# Shaping a nanobody against an antitoxin domain

The target is the antitoxin Xre/MbcA/ParS-like toxin-binding domain-containing protein.

Target sequence: MATTIGLFDSVPKDAFQFGYGTDFDARKVSEALRLKKEDVSHLASVSVKSVRYDDAIPEQVRERLAEIANTMNLVAATFDGDVAKAATWFLTRNPLLGDVAPRDMIRLGRYERLRRFIINAMREREPQRYAA

Starting nanobody, numbered sequentially along the chain: EVQLVESGGGLVQTGDSLRLSCAASGSIDGFFIMAWFRQAPGKQRELVARVTYTGRTYYADFAKVRFTISRDTAKQTVYLQMSSLRPEDTAVYYCAVGSLSPRYWGQGTQVTVSS

All structures and outcomes here are computed predictions, untested by experiment.

## CDR1 and CDR3

Candidate 1 puts serine in place of the binder's Phe32 and lysine in place of Leu100. Phe32 rests on target Ala121, Glu124 and Arg125, and Leu100 nestles among target Val75, Thr78, Trp89 and Phe117. Does the pair reduce the binder's hold?

Prediction: Yes, the hold is greatly reduced. No reliable pose emerges, perhaps because lysine brings charge into a hydrophobic pocket, though either mutation could be responsible. The starting design remains the template, the best so far, on which the next candidate is built.

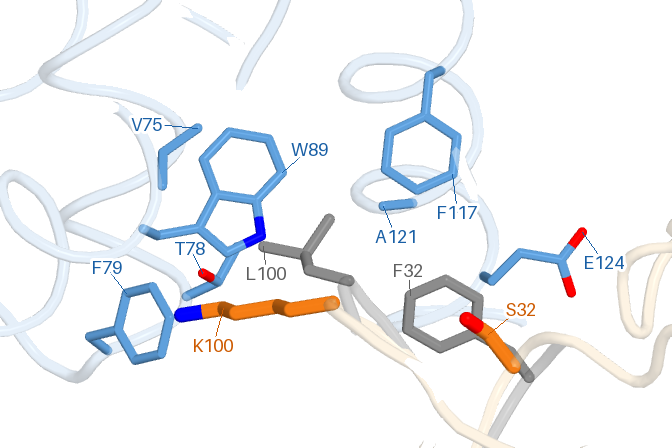
Lysine in place of Leu100 and serine in place of Phe32, overlaid on the earlier pose near target Trp89 and Glu124 (old side chains gray, new orange, target blue). The close-ups each come from a single predicted structure, whose polar contacts are dashed; the text counts only contacts that most of the models share.

Candidate 2 has valine in place of Phe32 and threonine in place of Ser99, which grazes target Leu96 and Phe117. Would it lose grip?

Prediction: No, its grip would tighten. Val32 keeps target Glu124 and Arg125, and Thr99 also brushes Ala121. These contacts do not explain the gain. Both mutations enter the template.

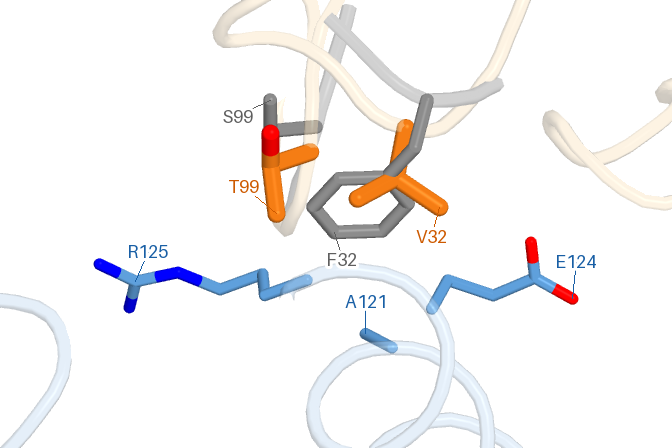
Valine in place of Phe32 and threonine in place of Ser99, with target Ala121, Glu124 and Arg125.

## CDR2 and CDR3

Candidate 3 has lysine in place of Arg56, which touches target Asn120 and forms a salt bridge with Glu124, near the like-charged Arg123. Would it bind more weakly than the template, or more strongly?

Prediction: Probably neither; roughly equal. Lysine keeps the salt bridge and hydrogen-bonds to target Asn120, so either positive side chain seems to serve. The template keeps arginine.

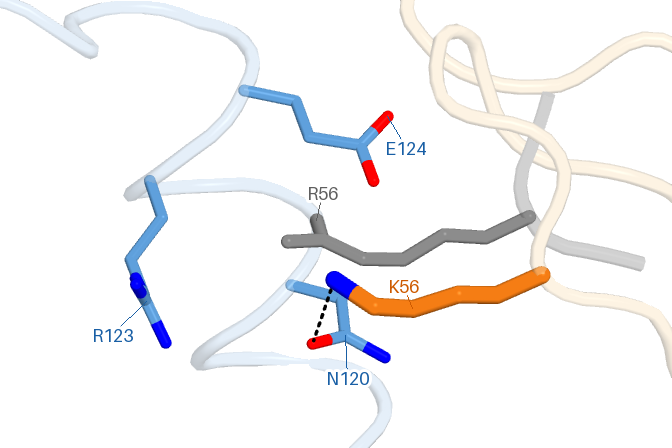
Lysine in place of Arg56, with target Asn120, Arg123 and Glu124.

Candidate 4 combines lysine in place of Arg56 with tyrosine in place of Ser101, which hydrogen-bonds to target Trp89. Would this be expected to mature affinity?

Prediction: No, affinity stays about flat. Lys56 retains the salt bridge, and Tyr101 lies against target Asn94 and Pro95, possibly offsetting the lost hydrogen bond. Neither is kept.

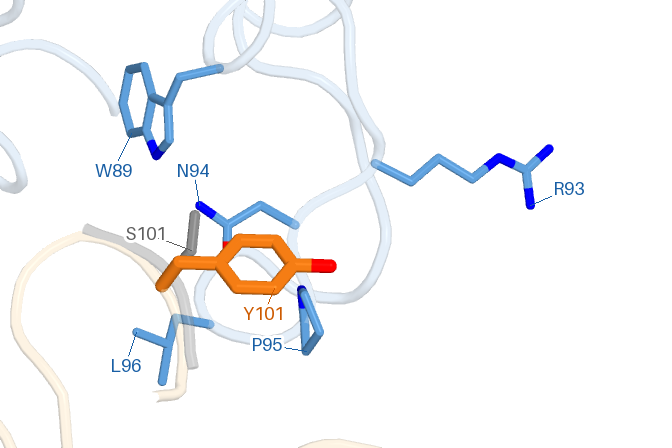
Tyrosine in place of Ser101, with target Trp89, Asn94 and Pro95.

Candidate 5 has histidine in place of Arg50 and tyrosine in place of the pocket-filling Leu100. Arg50 hydrogen-bonds to the backbone of target Leu96 and touches Phe117. Is recognition compromised?

Prediction: Yes, severely. His50 bonds to target Arg113 instead, and Tyr100 loses target Val75, Phe117 and Met122 while gaining Ala121. Either set of lost contacts could matter.

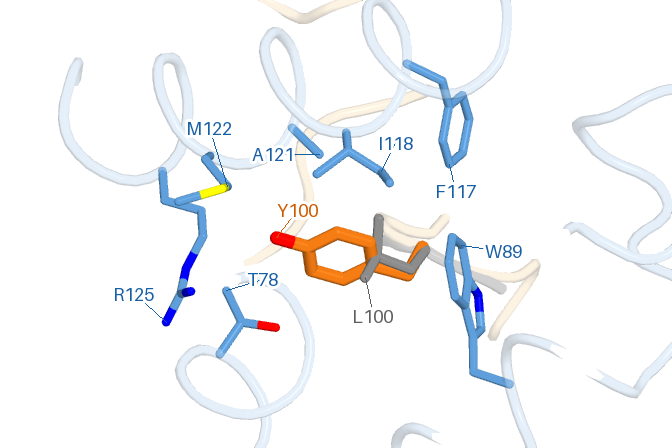
Tyrosine in place of Leu100, with target Thr78, Trp89 and Ala121.

Candidate 6 has threonine in place of Leu100 and leucine in place of Thr52, which hydrogen-bonds to target Glu124. Does this strengthen or weaken the complex?

Prediction: It weakens it greatly. The binder finds no dependable pose. Leucine has no hydroxyl to offer the glutamate, and threonine may underfill the pocket.

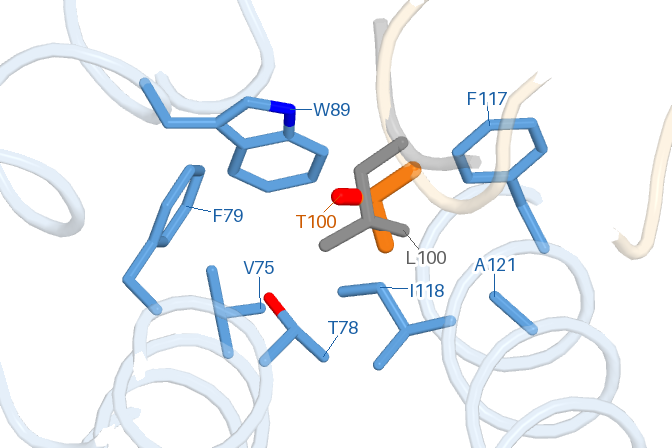
Threonine in place of Leu100, with target Val75, Trp89 and Phe117.

Candidate 7 has phenylalanine in place of Ser101, the partner of target Trp89, and threonine in place of Pro102, which sits against target Pro95 and Leu96. Is the hold reduced?

Prediction: Yes, sharply. The binder's placement becomes uncertain, leaving no contacts to interpret. Losing a hydrogen bond and a rigid proline together may unsettle the loop.

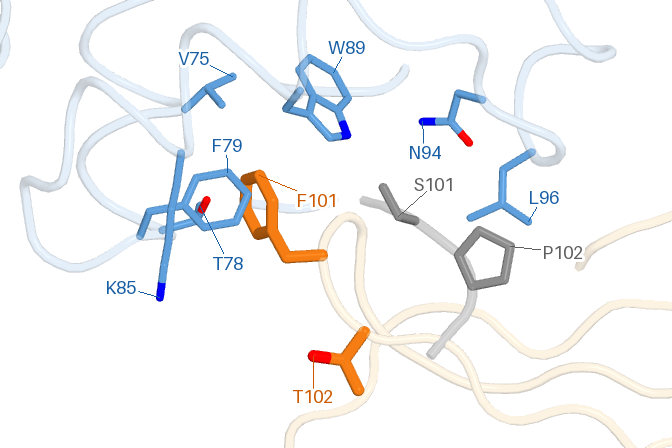
Phenylalanine in place of Ser101 and threonine in place of Pro102, overlaid on the earlier pose near target Trp89 and Leu96.

Candidate 8 has isoleucine in place of Thr52, beside target Glu124, and phenylalanine in place of Leu100, in the pocket. Would it lose grip?

Prediction: Yes, its grip would loosen greatly. No convincing pose forms. The missing hydroxyl and the bulky ring may both contribute.

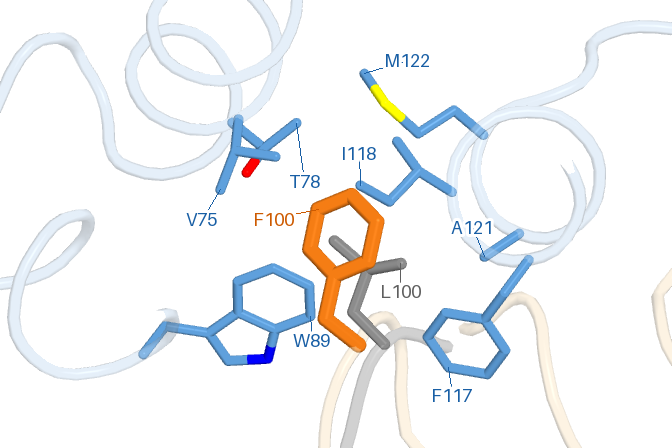
Phenylalanine in place of Leu100, with target Val75, Trp89 and Phe117.

Candidate 9 has serine in place of Thr52, again beside target Glu124, and valine in place of Pro102, over target Pro95 and Leu96. Would it bind more weakly or more strongly?

Prediction: More strongly, most likely. Ser52 keeps the bond to target Glu124 and Val102 touches target Leu96, while binder Ile33 loses its packing. Retaining a hydroxyl and a nonpolar side chain may explain tolerance, but the gain is unexplained. Both mutations join the template.

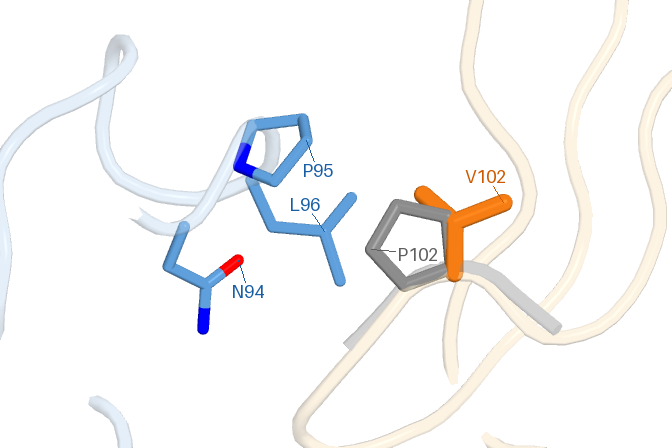
Valine in place of Pro102, with target Asn94, Pro95 and Leu96.

## Around target Trp89

Candidate 10 has only phenylalanine in place of Leu100, which contacts target Val75, Thr78, Trp89 and Phe117. Is this expected to mature affinity?

Prediction: No, it erodes affinity. The backbone bonds to target Trp89 and Asn94 survive, but the ring trades Val75 and Phe117 for Ile118, Ala121 and Met122. Shape appears to matter beyond hydrophobicity.

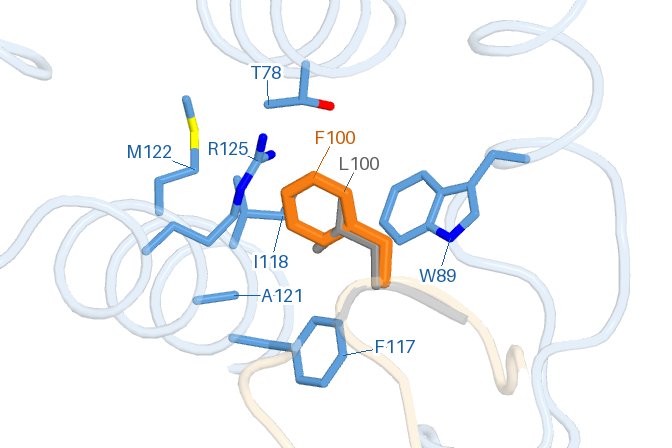
Phenylalanine in place of Leu100, with target Trp89, Ile118 and Met122.

Candidate 11 has only tyrosine in place of Ser101, which still bonds to target Trp89. Does it compromise recognition?

Prediction: Yes, severely. The ring meets target Phe79 and Trp89 without the hydrogen bond. Tyrosine is tolerated in candidate 4, where it lies differently, so its effect probably depends on context, perhaps on proline versus valine at binder position 102.

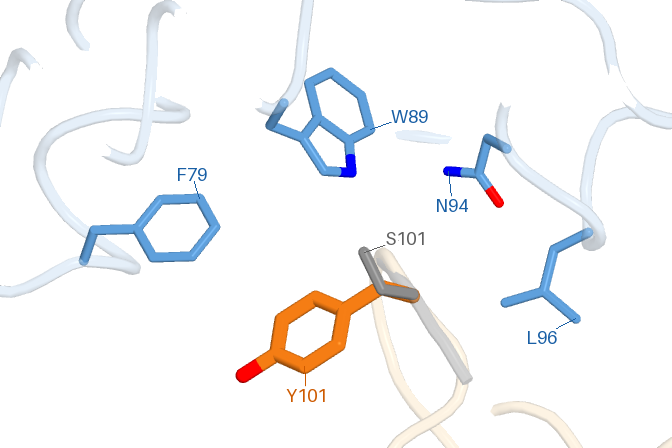
Tyrosine in place of Ser101, with target Phe79 and Trp89.

Candidate 12 has phenylalanine in place of Ser101 and isoleucine in place of Thr54, which bonds to target Glu124 through both backbone and side chain. Is the complex strengthened or weakened?

Prediction: It is greatly weakened. Ile54 makes no lasting contact, Phe101 touches target Phe79, and binder Trp105 leaves target Pro95. Lost hydrogen bonds in either loop could account for this.

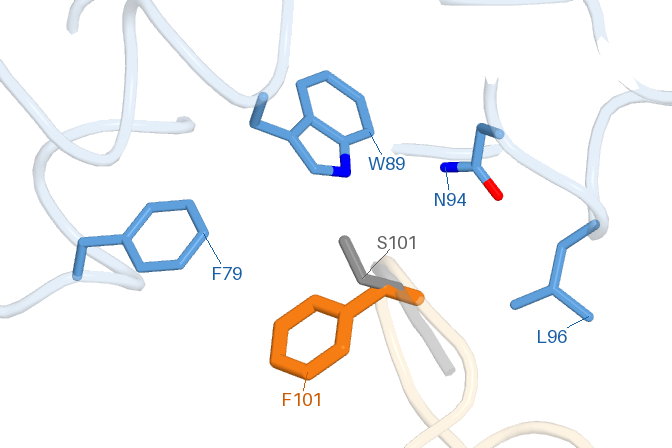
Phenylalanine in place of Ser101, with target Phe79 and Trp89.

Candidate 13 has only threonine in place of Leu100, the pocket's occupant. Does this reduce the hold?

Prediction: Yes, greatly. Thr100 keeps the backbone bonds and adds a hydrogen bond to target Trp89, but no longer reaches Val75 or Thr78. The extra bond apparently cannot replace leucine's nonpolar bulk.

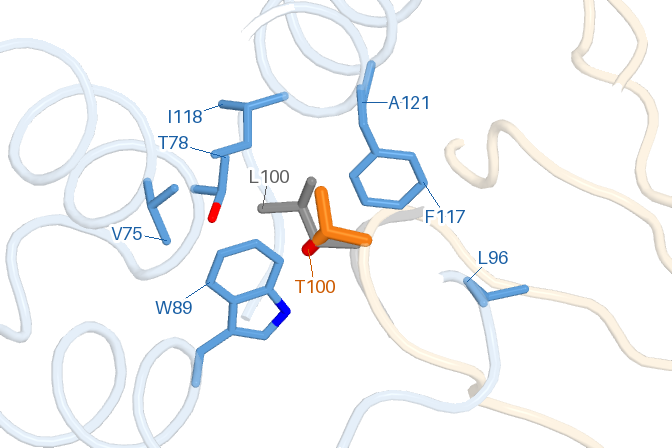
Threonine in place of Leu100, with target Val75, Thr78 and Trp89.

## Along the target helix from Phe117 to Arg125

Candidate 14 has isoleucine in place of Val32, which touches target Glu124 and Arg125, and tyrosine in place of Ser52, which bonds to that glutamate. Would it lose grip?

Prediction: Yes, its grip would loosen sharply. Ile32 adds target Ala121, while Tyr52 leans on target Asn120 and Glu124 without the hydrogen bond. That loss is a plausible cause, though neither mutation is tried alone.

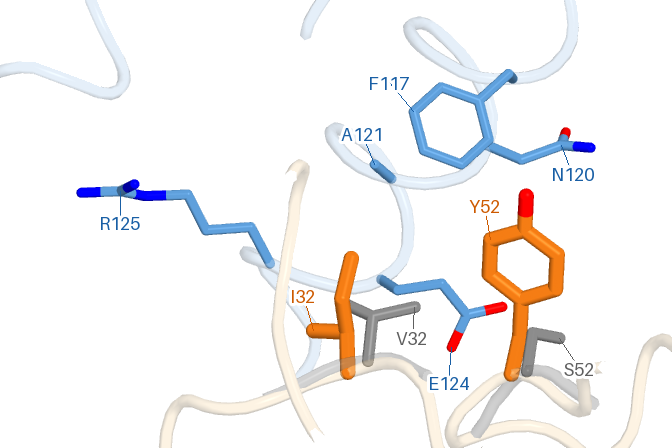
Isoleucine in place of Val32 and tyrosine in place of Ser52, with target Asn120, Ala121 and Glu124.

Candidate 15 has phenylalanine in place of Val32 and serine in place of Tyr53, whose backbone bonds to target Glu124. Would binding be weaker or stronger?

Prediction: Weaker, most likely. Phe32 exchanges target Arg125 for Ala121, and Ser53 bonds to the glutamate through its side chain instead. The contacts do not reveal which mutation costs more.

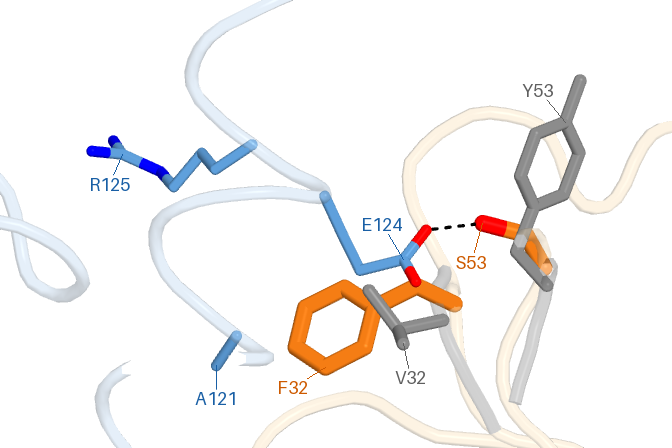
Phenylalanine in place of Val32 and serine in place of Tyr53, with target Ala121, Glu124 and Arg125.

Candidate 16 has arginine in place of Ile33, which now only skims target Leu96. Would this be expected to mature affinity?

Prediction: Yes, it matures affinity. Arg33 lies against target Phe117 and hydrogen-bonds to its backbone. A long side chain with a donor tip probably suits both roles. It joins the template.

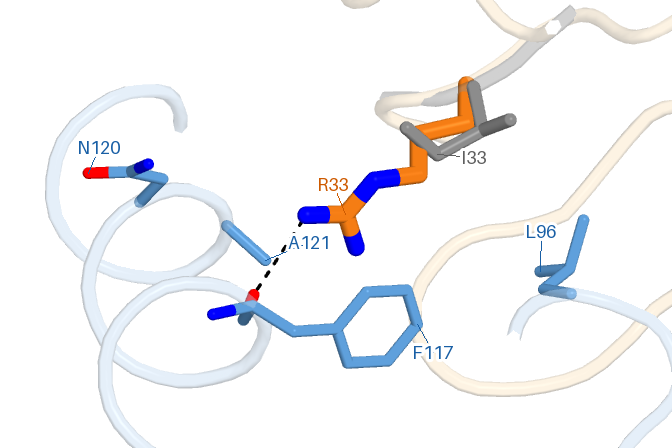
Arginine in place of Ile33, with target Leu96 and Phe117.

Candidate 17 has asparagine in place of Arg50, which bonds to the backbone of target Leu96 and rests on Phe117. Is recognition compromised?

Prediction: Yes, severely. Asn50 has no stable contact, and binder Val32 loses target Ala121 and Arg125. Asparagine, like histidine earlier, seems too short to make arginine's contacts.

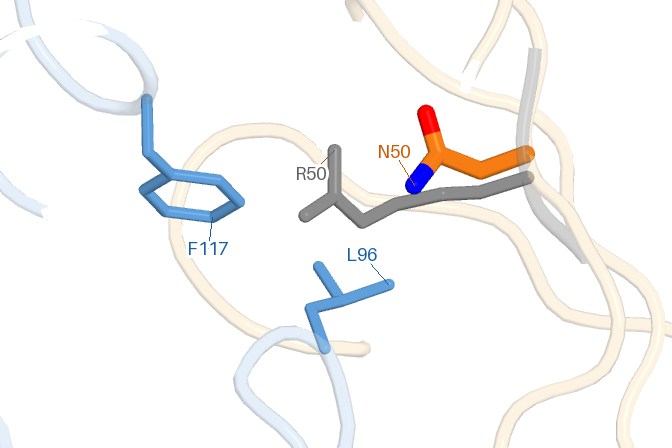
Asparagine in place of Arg50, with target Leu96 and Phe117.

Candidate 18 has phenylalanine in place of Thr99, which only brushes target Leu96, Phe117 and Ala121. Does it strengthen or weaken the complex?

Prediction: It strengthens it. The ring settles against target Thr78, Ala121, Met122 and Arg125, probably filling space that threonine leaves empty. The mutation is kept.

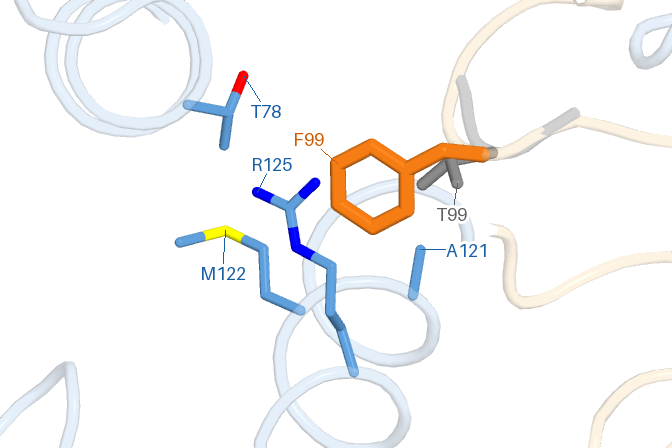
Phenylalanine in place of Thr99, with target Thr78, Ala121, Met122 and Arg125.

## The whole interface

Candidate 18 is the best design overall, predicted to bind far better than the start. It carries the new residues Val32, Arg33, Ser52, Phe99 and Val102.

Final sequence: EVQLVESGGGLVQTGDSLRLSCAASGSIDGFVRMAWFRQAPGKQRELVARVSYTGRTYYADFAKVRFTISRDTAKQTVYLQMSSLRPEDTAVYYCAVGFLSVRYWGQGTQVTVSS

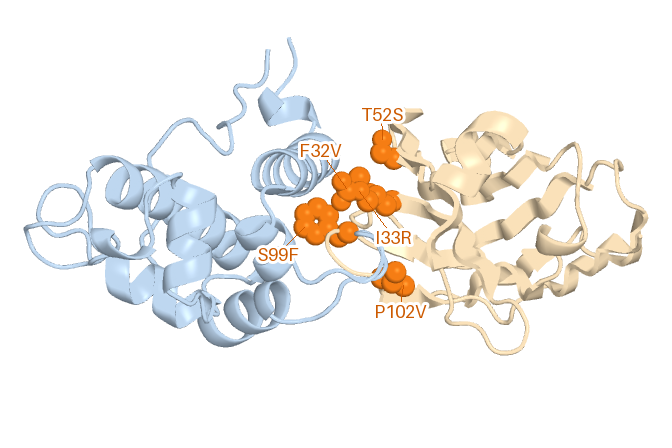
The final complex, with the target pale blue, the binder pale orange and side chains changed from the start as orange spheres.

In the binder's CDR3, the predictions favor leucine at 100 for the pocket beside target Trp89, flanked by phenylalanine at 99 and a small, hydrogen-bonding serine at 101. They favor arginines at binder positions 33 and 50, long enough to reach the target's backbone at Phe117 and Leu96.

Around target Glu124, they favor small hydroxyl side chains at binder positions 52 and 54, with either arginine or lysine at 56. Valine suits positions 32 and 102, although the evidence there, as at 52 and 54, comes only from paired mutations.

The predictions argue against aromatic or polar replacements for Leu100, shortening Arg50, and removing the hydroxyls that face the target's glutamate. An aromatic ring at binder position 101 is at best neutral.